# A nanobody against the strands and loops of a C-X-C chemokine

A binder to this site has to cover hydrophobic side chains while satisfying the polar groups interspersed among them, since a polar group taken out of water without a new partner is costly. The target was a C-X-C motif chemokine from a cartilaginous fish (Chondrichthyes), and the site spanned strands, loops and a little helix.

Target sequence: MDSKLTVTVLALLALYVASTRAASIGSAGGSLRCQCVKTMSEFINPKFMKNIEIVPSGPHCSNAEIIVTLKSTNRVCLDPQAPWVKRIINRVMNGANAEGH

Starting nanobody (VHH): QVQLQESGGGLVQPGGSLRLSCAASGFTFYIFAMSWVRQAPGEGREWVSYINSDGGETYYADSVKGRFTIARDNVKNTLYLLMDSLKSDDTAVYYCARAKQPDDTPDKQGPYAVWGQGTQVTVSS

A model of the two together, with the target as the first chain:
């Protein structure tokens, strides 16, 4: 599993993504403020994931967004409430803490 | 609800054409590879055609190559099978099927996680 590399890159990319989305602040409509229109809760085997982005809630979007880039380069939004997704989020957050960030 | 619904089957004369559609709902269609699989009465399922998630790779069984065309519309969440030069041997129930995992390139026989109810194609002599 390449989750530790993905987690480290994800943390840095999440800050970058949040910065680029700041230009959307103040736009009308939820889709312009949130990146995710729909989410999926169906399990995805981590071997198909390239990286995982955790975008915290903020002025642009009242919901946290979990965005996966698949190895095919497709991007898909995960349901933050799905139990398997929560486990991935916790692993990412615990990994970041273990690295001394 | 995760669903696949086929349509467009019917009765057609040899040499005729049909266009099958498969409407997808309840899942993120554009990240999954899709296949058409058919089953003649009293026989096992026979893989017909495959298309990857973005439509850039397609494959066909030898028995249909050159006569059938698979396509997808990821905006409309629809899979298609254009069937030309139909023969009596093409008589079967046609199913659309979704790969088990995103980006998975399953063997021609699957496994597939989601199946439609099927649409009957009958080529009468």
């Amino acid at each position: 599993m390449d989750s530790k590399l993905t987690v480290t890159v994800l943390a840095l990319l999440a800050l970058y993504v949040a910065s680029t989305r700041a230009a959307s602040i103040g736009s009308a409509g939820g889709s312009l403020r949130c990146q995710c229109v729909k989410t999926m809760s169906e399990f995805i085997n981590p071997k198909f994931m390239k990286n995982i982005e955790i975008v915290p809630s903020g002025p642009h979007c009242s919901n946290a967004e979990i965005i996966v880039t698949l190895k095919s380069t497709n991007r898909v939004c995960l349901d933050p409430q799905a139990p398997w997704v929560k486990r991935i989020i916790n692993r990412v957050m615990n990994g970041a803490n273990a690295e001394g960030h | 609800q995760v669903q696949l619904q086929e349509s467009g089957g019917g009765l057609v004369q040899p040499g005729g054409s049909l266009r099958l559609s498969c409407a997808a709902s309840g899942f993120t269609f554009y990240i999954f590879a899709m296949s058409w699989v058919r089953q003649a009465p009293g026989e096992g399922r026979e893989w017909v055609s495959y298309i990857n998630s973005d439509g850039g790779e397609t494959y066909y069984a030898d028995s249909v190559k050159g006569r059938f065309t698979i396509a997808r519309d990821n905006v409309k969440n629809t899979l298609y099978l254009l069937m030309d030069s139909l023969k009596s041997d093409d008589t079967a129930v046609y199913y659309c099927a979704r790969a088990k995992q995103p980006d998975d390139t399953p063997d021609k026989q699957g496994p597939y996680a989601v199946w439609g109810q099927g649409t009957q194609v009958t080529v009468s002599s």

All complexes were predicted, and effects on binding were estimated by scoring their interfaces, with nothing measured. Each variant carried one replacement and was ranked against the parent, the best design up to that point. Numbering is sequential along each chain and follows no antibody scheme.

## 1. D54N

The nanobody's D54, in CDR2, had no persistent contact with the target. Its replacement by asparagine was expected to enhance affinity, and this variant became the parent. N54 had no persistent partner at this stage either, so the contacts did not explain the benefit of removing the charge.

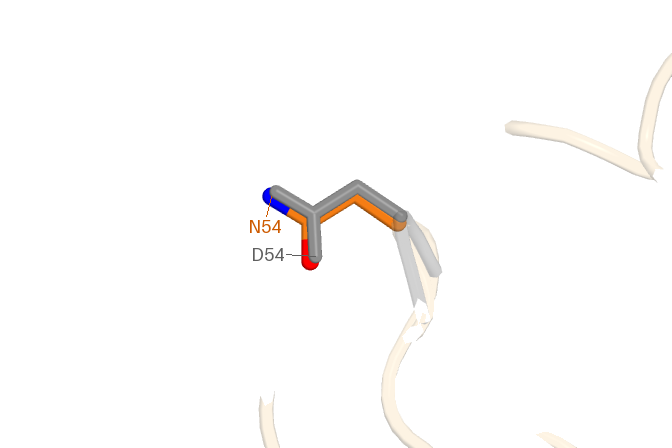
D54N, with the old side chain gray and the new one orange; target residues, blue in these close-ups, are too distant to appear here. Dashes in these pictures mark polar contacts in a single prediction; the discussion ignores those that don't recur across predictions.

## 2. Y30R

In CDR1, Y30 lay against the target's N74 and hydrogen-bonded to the backbone of its R75. The arginine variant was a poorer predicted binder and was set aside. R30 preserved the hydrogen bond but lost the packing, suggesting that a long, flexible donor could reach the strand without covering it as a ring did.

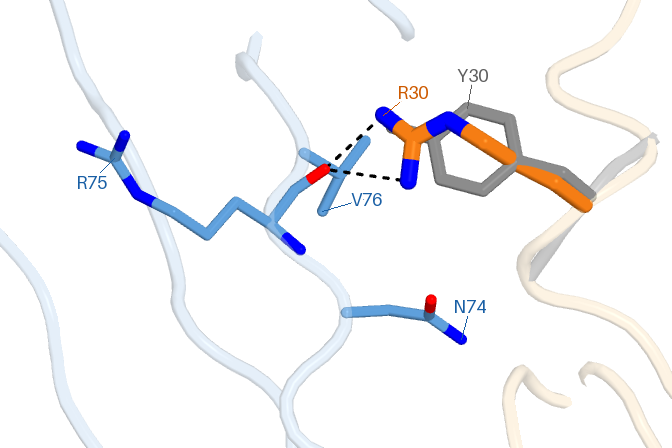
Y30R beside target residues N74, R75 and V76.

## 3. Q101V

Q101, in CDR3, hydrogen-bonded to the target backbone at F43 and N45 and rested on the target's helical F48. With valine, computed binding went down sharply, and glutamine stayed. The complex could no longer be modelled reliably. A short, branched hydrocarbon cannot supply those hydrogen bonds, which probably anchored CDR3 to the target loop.

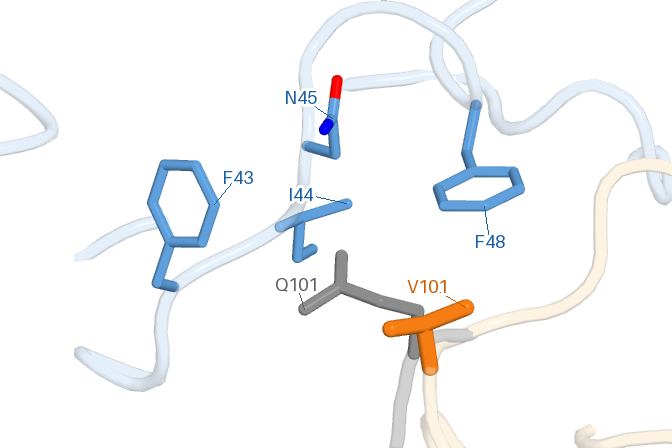
Q101V with the target's F43, I44, N45 and F48.

## 4. D103L

Further along CDR3, D103 packed against target L70 and S72, hydrogen-bonding to the S72 side chain and the backbone of K71 and S72. The leucine variant was expected to be a much weaker binder and was dropped. No dependable binding mode emerged. Leucine branches as aspartate does but lacks its oxygens, so the likely cost was the loss of polar pairing.

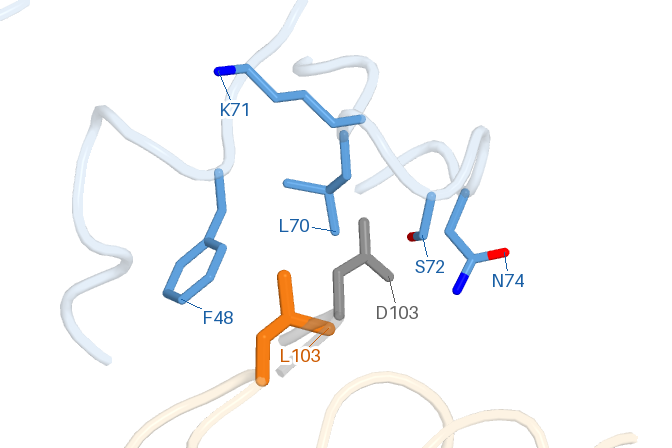
D103L among target residues F48, L70, K71, S72 and N74.

## 5. I31R

I31 of CDR1 sat on a largely hydrophobic patch formed by the target's M40, L70, N74 and V76. Arginine here was expected to reduce affinity greatly, so the parent kept isoleucine. The variant's placement on the target was uncertain. Presumably the patch could not compensate for burying a long, charged side chain.

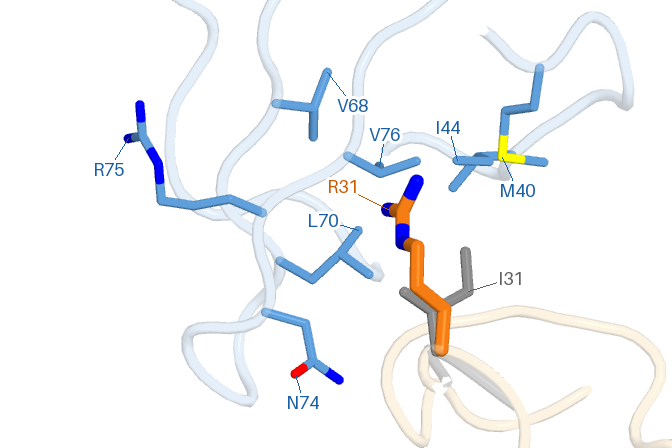
I31R laid onto the parent's pose, with target residues including M40, L70, N74 and V76.

## 6. Y30F

This replacement removed only the hydroxyl from Y30, the binder residue that met target N74 and bonded to the R75 backbone. The variant was far inferior by the score and was not kept. It gave no trustworthy pose to inspect, but so small a chemical change pointed to the hydroxyl's hydrogen bond as a major contribution.

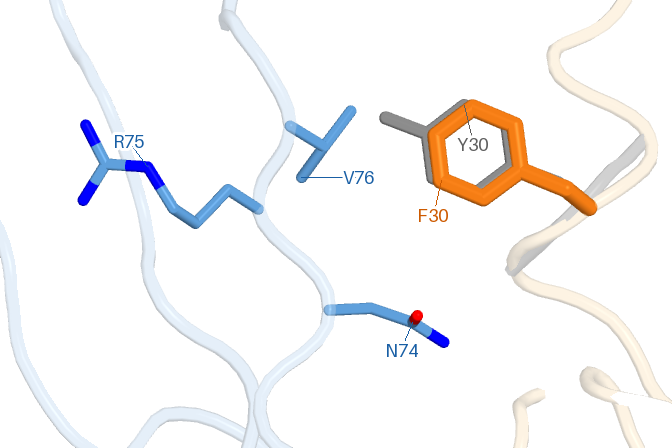
Y30F superposed on the parent's pose, beside target N74, R75 and V76.

## 7. T28D

T28, in CDR1, only grazed the target's M40 and V76. Computed binding went down with aspartate, leaving the parent unchanged. D28 did form a salt bridge with target K38, but that may not have repaid the cost of placing a carboxylate beside hydrophobic side chains.

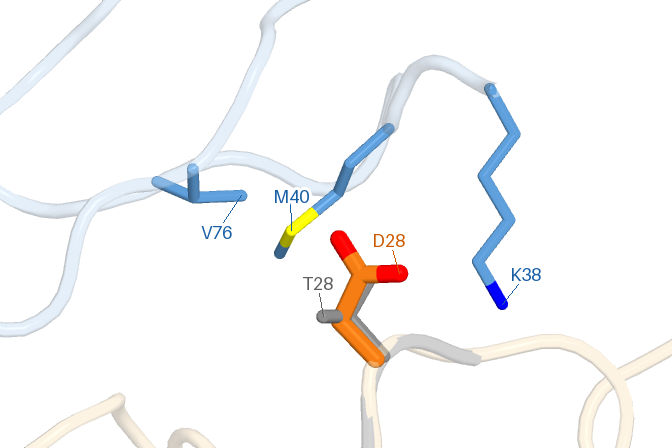
T28D near the target's K38, M40 and V76.

## 8. Y30S

Serine offered a hydroxyl on a much shorter side chain than binder Y30, which touched target N74 and bonded to the R75 backbone. The result was a far poorer predicted binder, and tyrosine remained. The prediction did not settle on a reliable complex. Most likely a hydroxyl was useful only when held far enough out to reach the strand.

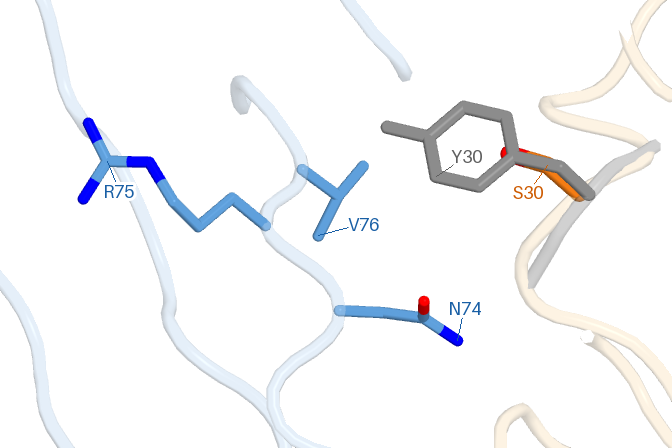
Y30S with N74, R75 and V76 of the target.

## 9. T28F

Phenylalanine replaced the binder's T28, which had only marginal contact with target M40 and V76. This variant was expected to be a stronger binder and became the parent. F28 lay across the target's K38, T39, M40 and V76. The broad ring probably covered nonpolar surface that threonine scarcely reached and aspartate suited poorly.

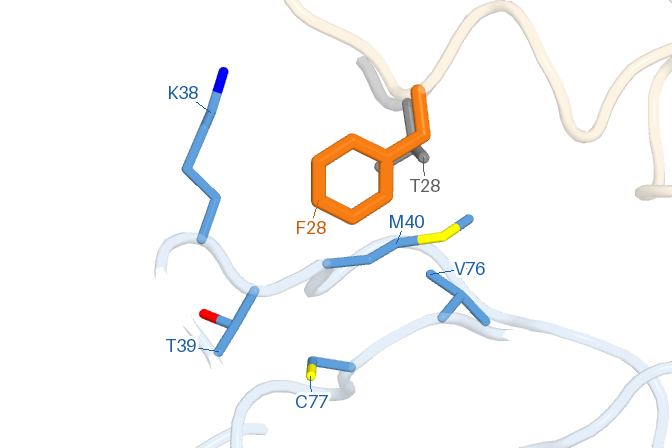
T28F with target residues K38, T39, M40, V76 and C77.

## 10. S53N

S53 of CDR2 hydrogen-bonded to the target's N74. The asparagine variant was inferior by the score, so serine was retained. N53 merely brushed target S72 and N74, although the binder's P102 gained packing against target L70. The longer amide apparently could not reproduce the geometry of serine's hydrogen bond.

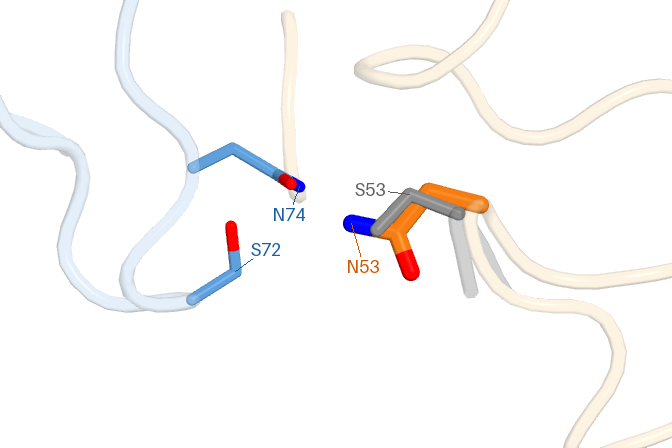
S53N next to the target's S72 and N74.

## 11. Q101N

This replacement took one methylene from binder Q101, which bonded to the backbone of target F43 and N45 and leaned on F48. It was expected to reduce affinity and was not carried forward. N101 still met F48, but the backbone bonds were gone. Taken with the larger loss for valine, this suggested that the position needed both an amide and the length to deliver it.

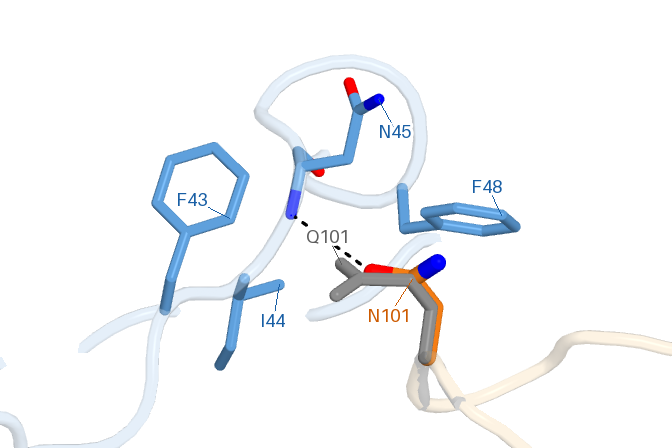
Q101N alongside target F43, I44, N45 and F48.

## 12. G56D

G56, in CDR2, made no lasting contact with the target. With aspartate, computed binding went up, and the variant took over as parent. D56 did not engage the target either, but the binder's Y30 backbone gained a hydrogen bond to target N74, and its D103 regained one to the target's K71 backbone. The effect may have been indirect, perhaps through restricting a flexible loop.

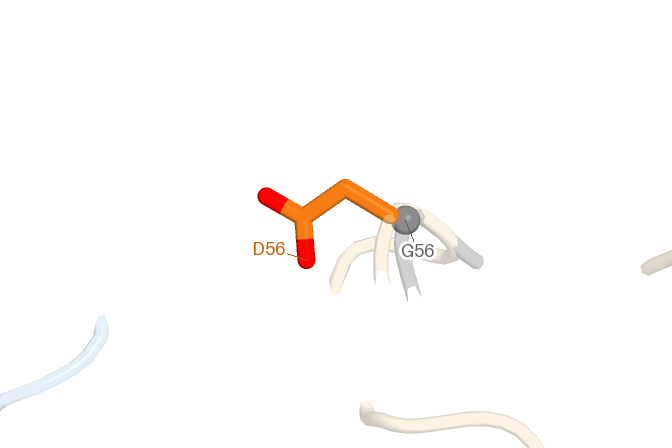
G56D, with no target residue near enough to be drawn.

## 13. D104Y

D104 of CDR3 rested against the target's F48. The tyrosine variant was expected to be a weaker binder and was discarded. Y104 also packed against F48 and found no additional partner. The contacts left the loss unexplained, but offering one aromatic ring to another brought no predicted advantage here.

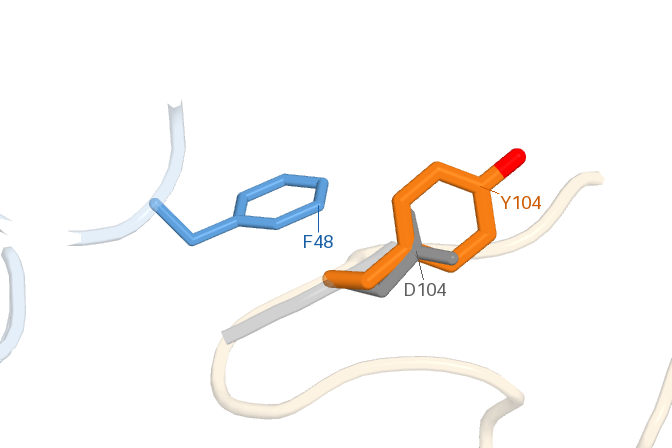
D104Y beside the target's F48.

## 14. P111N

P111, also in CDR3, had no consistent target contact. The asparagine variant was superior by the score and became the parent. N111 likewise had no steady partner. Elsewhere, binder Q101 gained packing against target N45, while binder D103 lost its packing with target L70 and its bonds to the K71 and S72 backbone. Releasing the proline constraint may have let CDR3 resettle, though this mixed exchange did not clearly account for the gain.

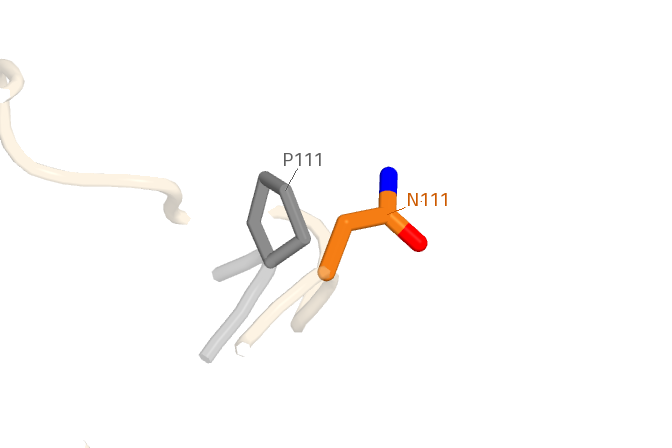
P111N, with no target residue within drawing distance.

## 15. Y30I

In this parent, binder Y30 packed against target N74 and R75, bonded to the R75 backbone, and used its own backbone to bond to N74. Isoleucine was expected to reduce affinity severely and was not adopted. I30 retained only the bond from its backbone to N74. As with the other replacements here, the result suggested a need for both tyrosine's ring and its polar tip.

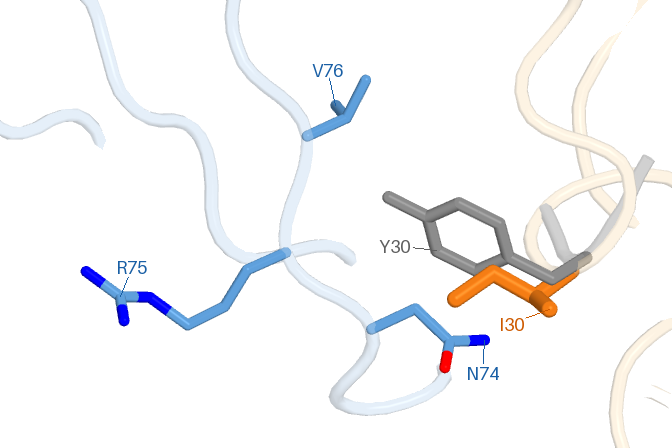
Y30I near target residues N74, R75 and V76.

## 16. F28T

This replacement restored threonine where the binder's F28 spread over target K38, T39, M40 and V76. Computed binding went down, and phenylalanine stayed. T28 again only skimmed M40 and V76, and binder Y30 lost its packing against target R75. The ring's wider coverage evidently still mattered after the intervening replacements.

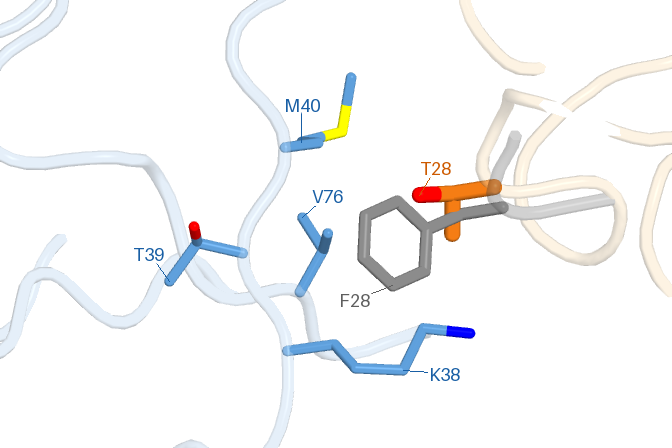
F28T with the target's K38, T39, M40 and V76.

## 17. I31W

The binder's I31 was nestled against target M40, L70 and V76. The tryptophan variant was a much poorer predicted binder, so the parent stood. It could not be placed on the target with confidence. Since both arginine and tryptophan fared badly, the patch probably selected for size and shape as well as hydrophobicity.

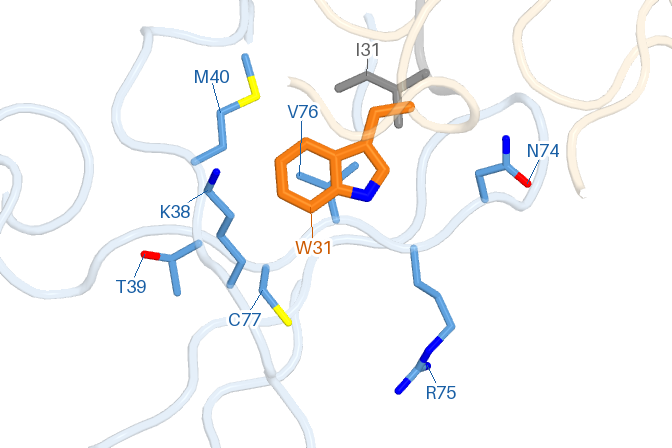
I31W among target residues including K38, M40, N74 and V76.

## The best design and the preferences of the site

The best design was variant 14, combining T28F, D54N, G56D and P111N. It was a far better predicted binder than the start, with a confidently modelled interface.

Final sequence: QVQLQESGGGLVQPGGSLRLSCAASGFFFYIFAMSWVRQAPGEGREWVSYINSNGDETYYADSVKGRFTIARDNVKNTLYLLMDSLKSDDTAVYYCARAKQPDDTPDKQGNYAVWGQGTQVTVSS

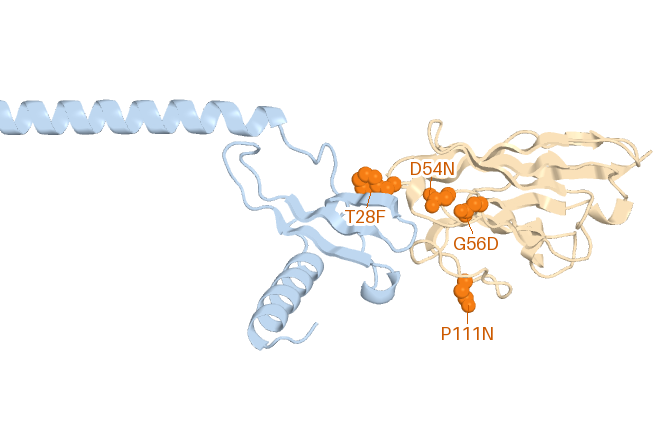
The final complex, with the target pale blue, the binder pale orange and side chains that differ from the start as orange spheres.

In CDR1, the predictions favored a broad aromatic ring at position 28 over target K38, T39, M40 and V76, and a compact isoleucine at 31 against M40, L70 and V76. At 30 they favored tyrosine, which covered target N74 and R75 while reaching the R75 backbone. Arginine, the only alternative seen to keep that bond, lost the least.

In CDR2, they favored small polar residues: S53 bonded to target N74, and in the final model N54 also bonded to N74 and the S72 backbone. In CDR3, they favored glutamine at 101, long enough to reach the backbone of target F43 and N45. Binder P102 covered target I44, F48 and L70, and binder R98 formed a salt bridge with target E42, although neither was varied. Aspartate beat the alternatives tried at 103 and 104, though neither position featured among the main final contacts. The preferred D56 and N111 seemed to act indirectly.

The predictions disfavored losing the polar tip or reach of binder residues 30 and 101, adding bulk at 31, and introducing aspartate at 28, asparagine at 53, leucine at 103 or tyrosine at 104. Overall, they favored nonpolar side chains sized to the hydrophobic patch, flanked by polar groups that could reach the target's exposed backbone.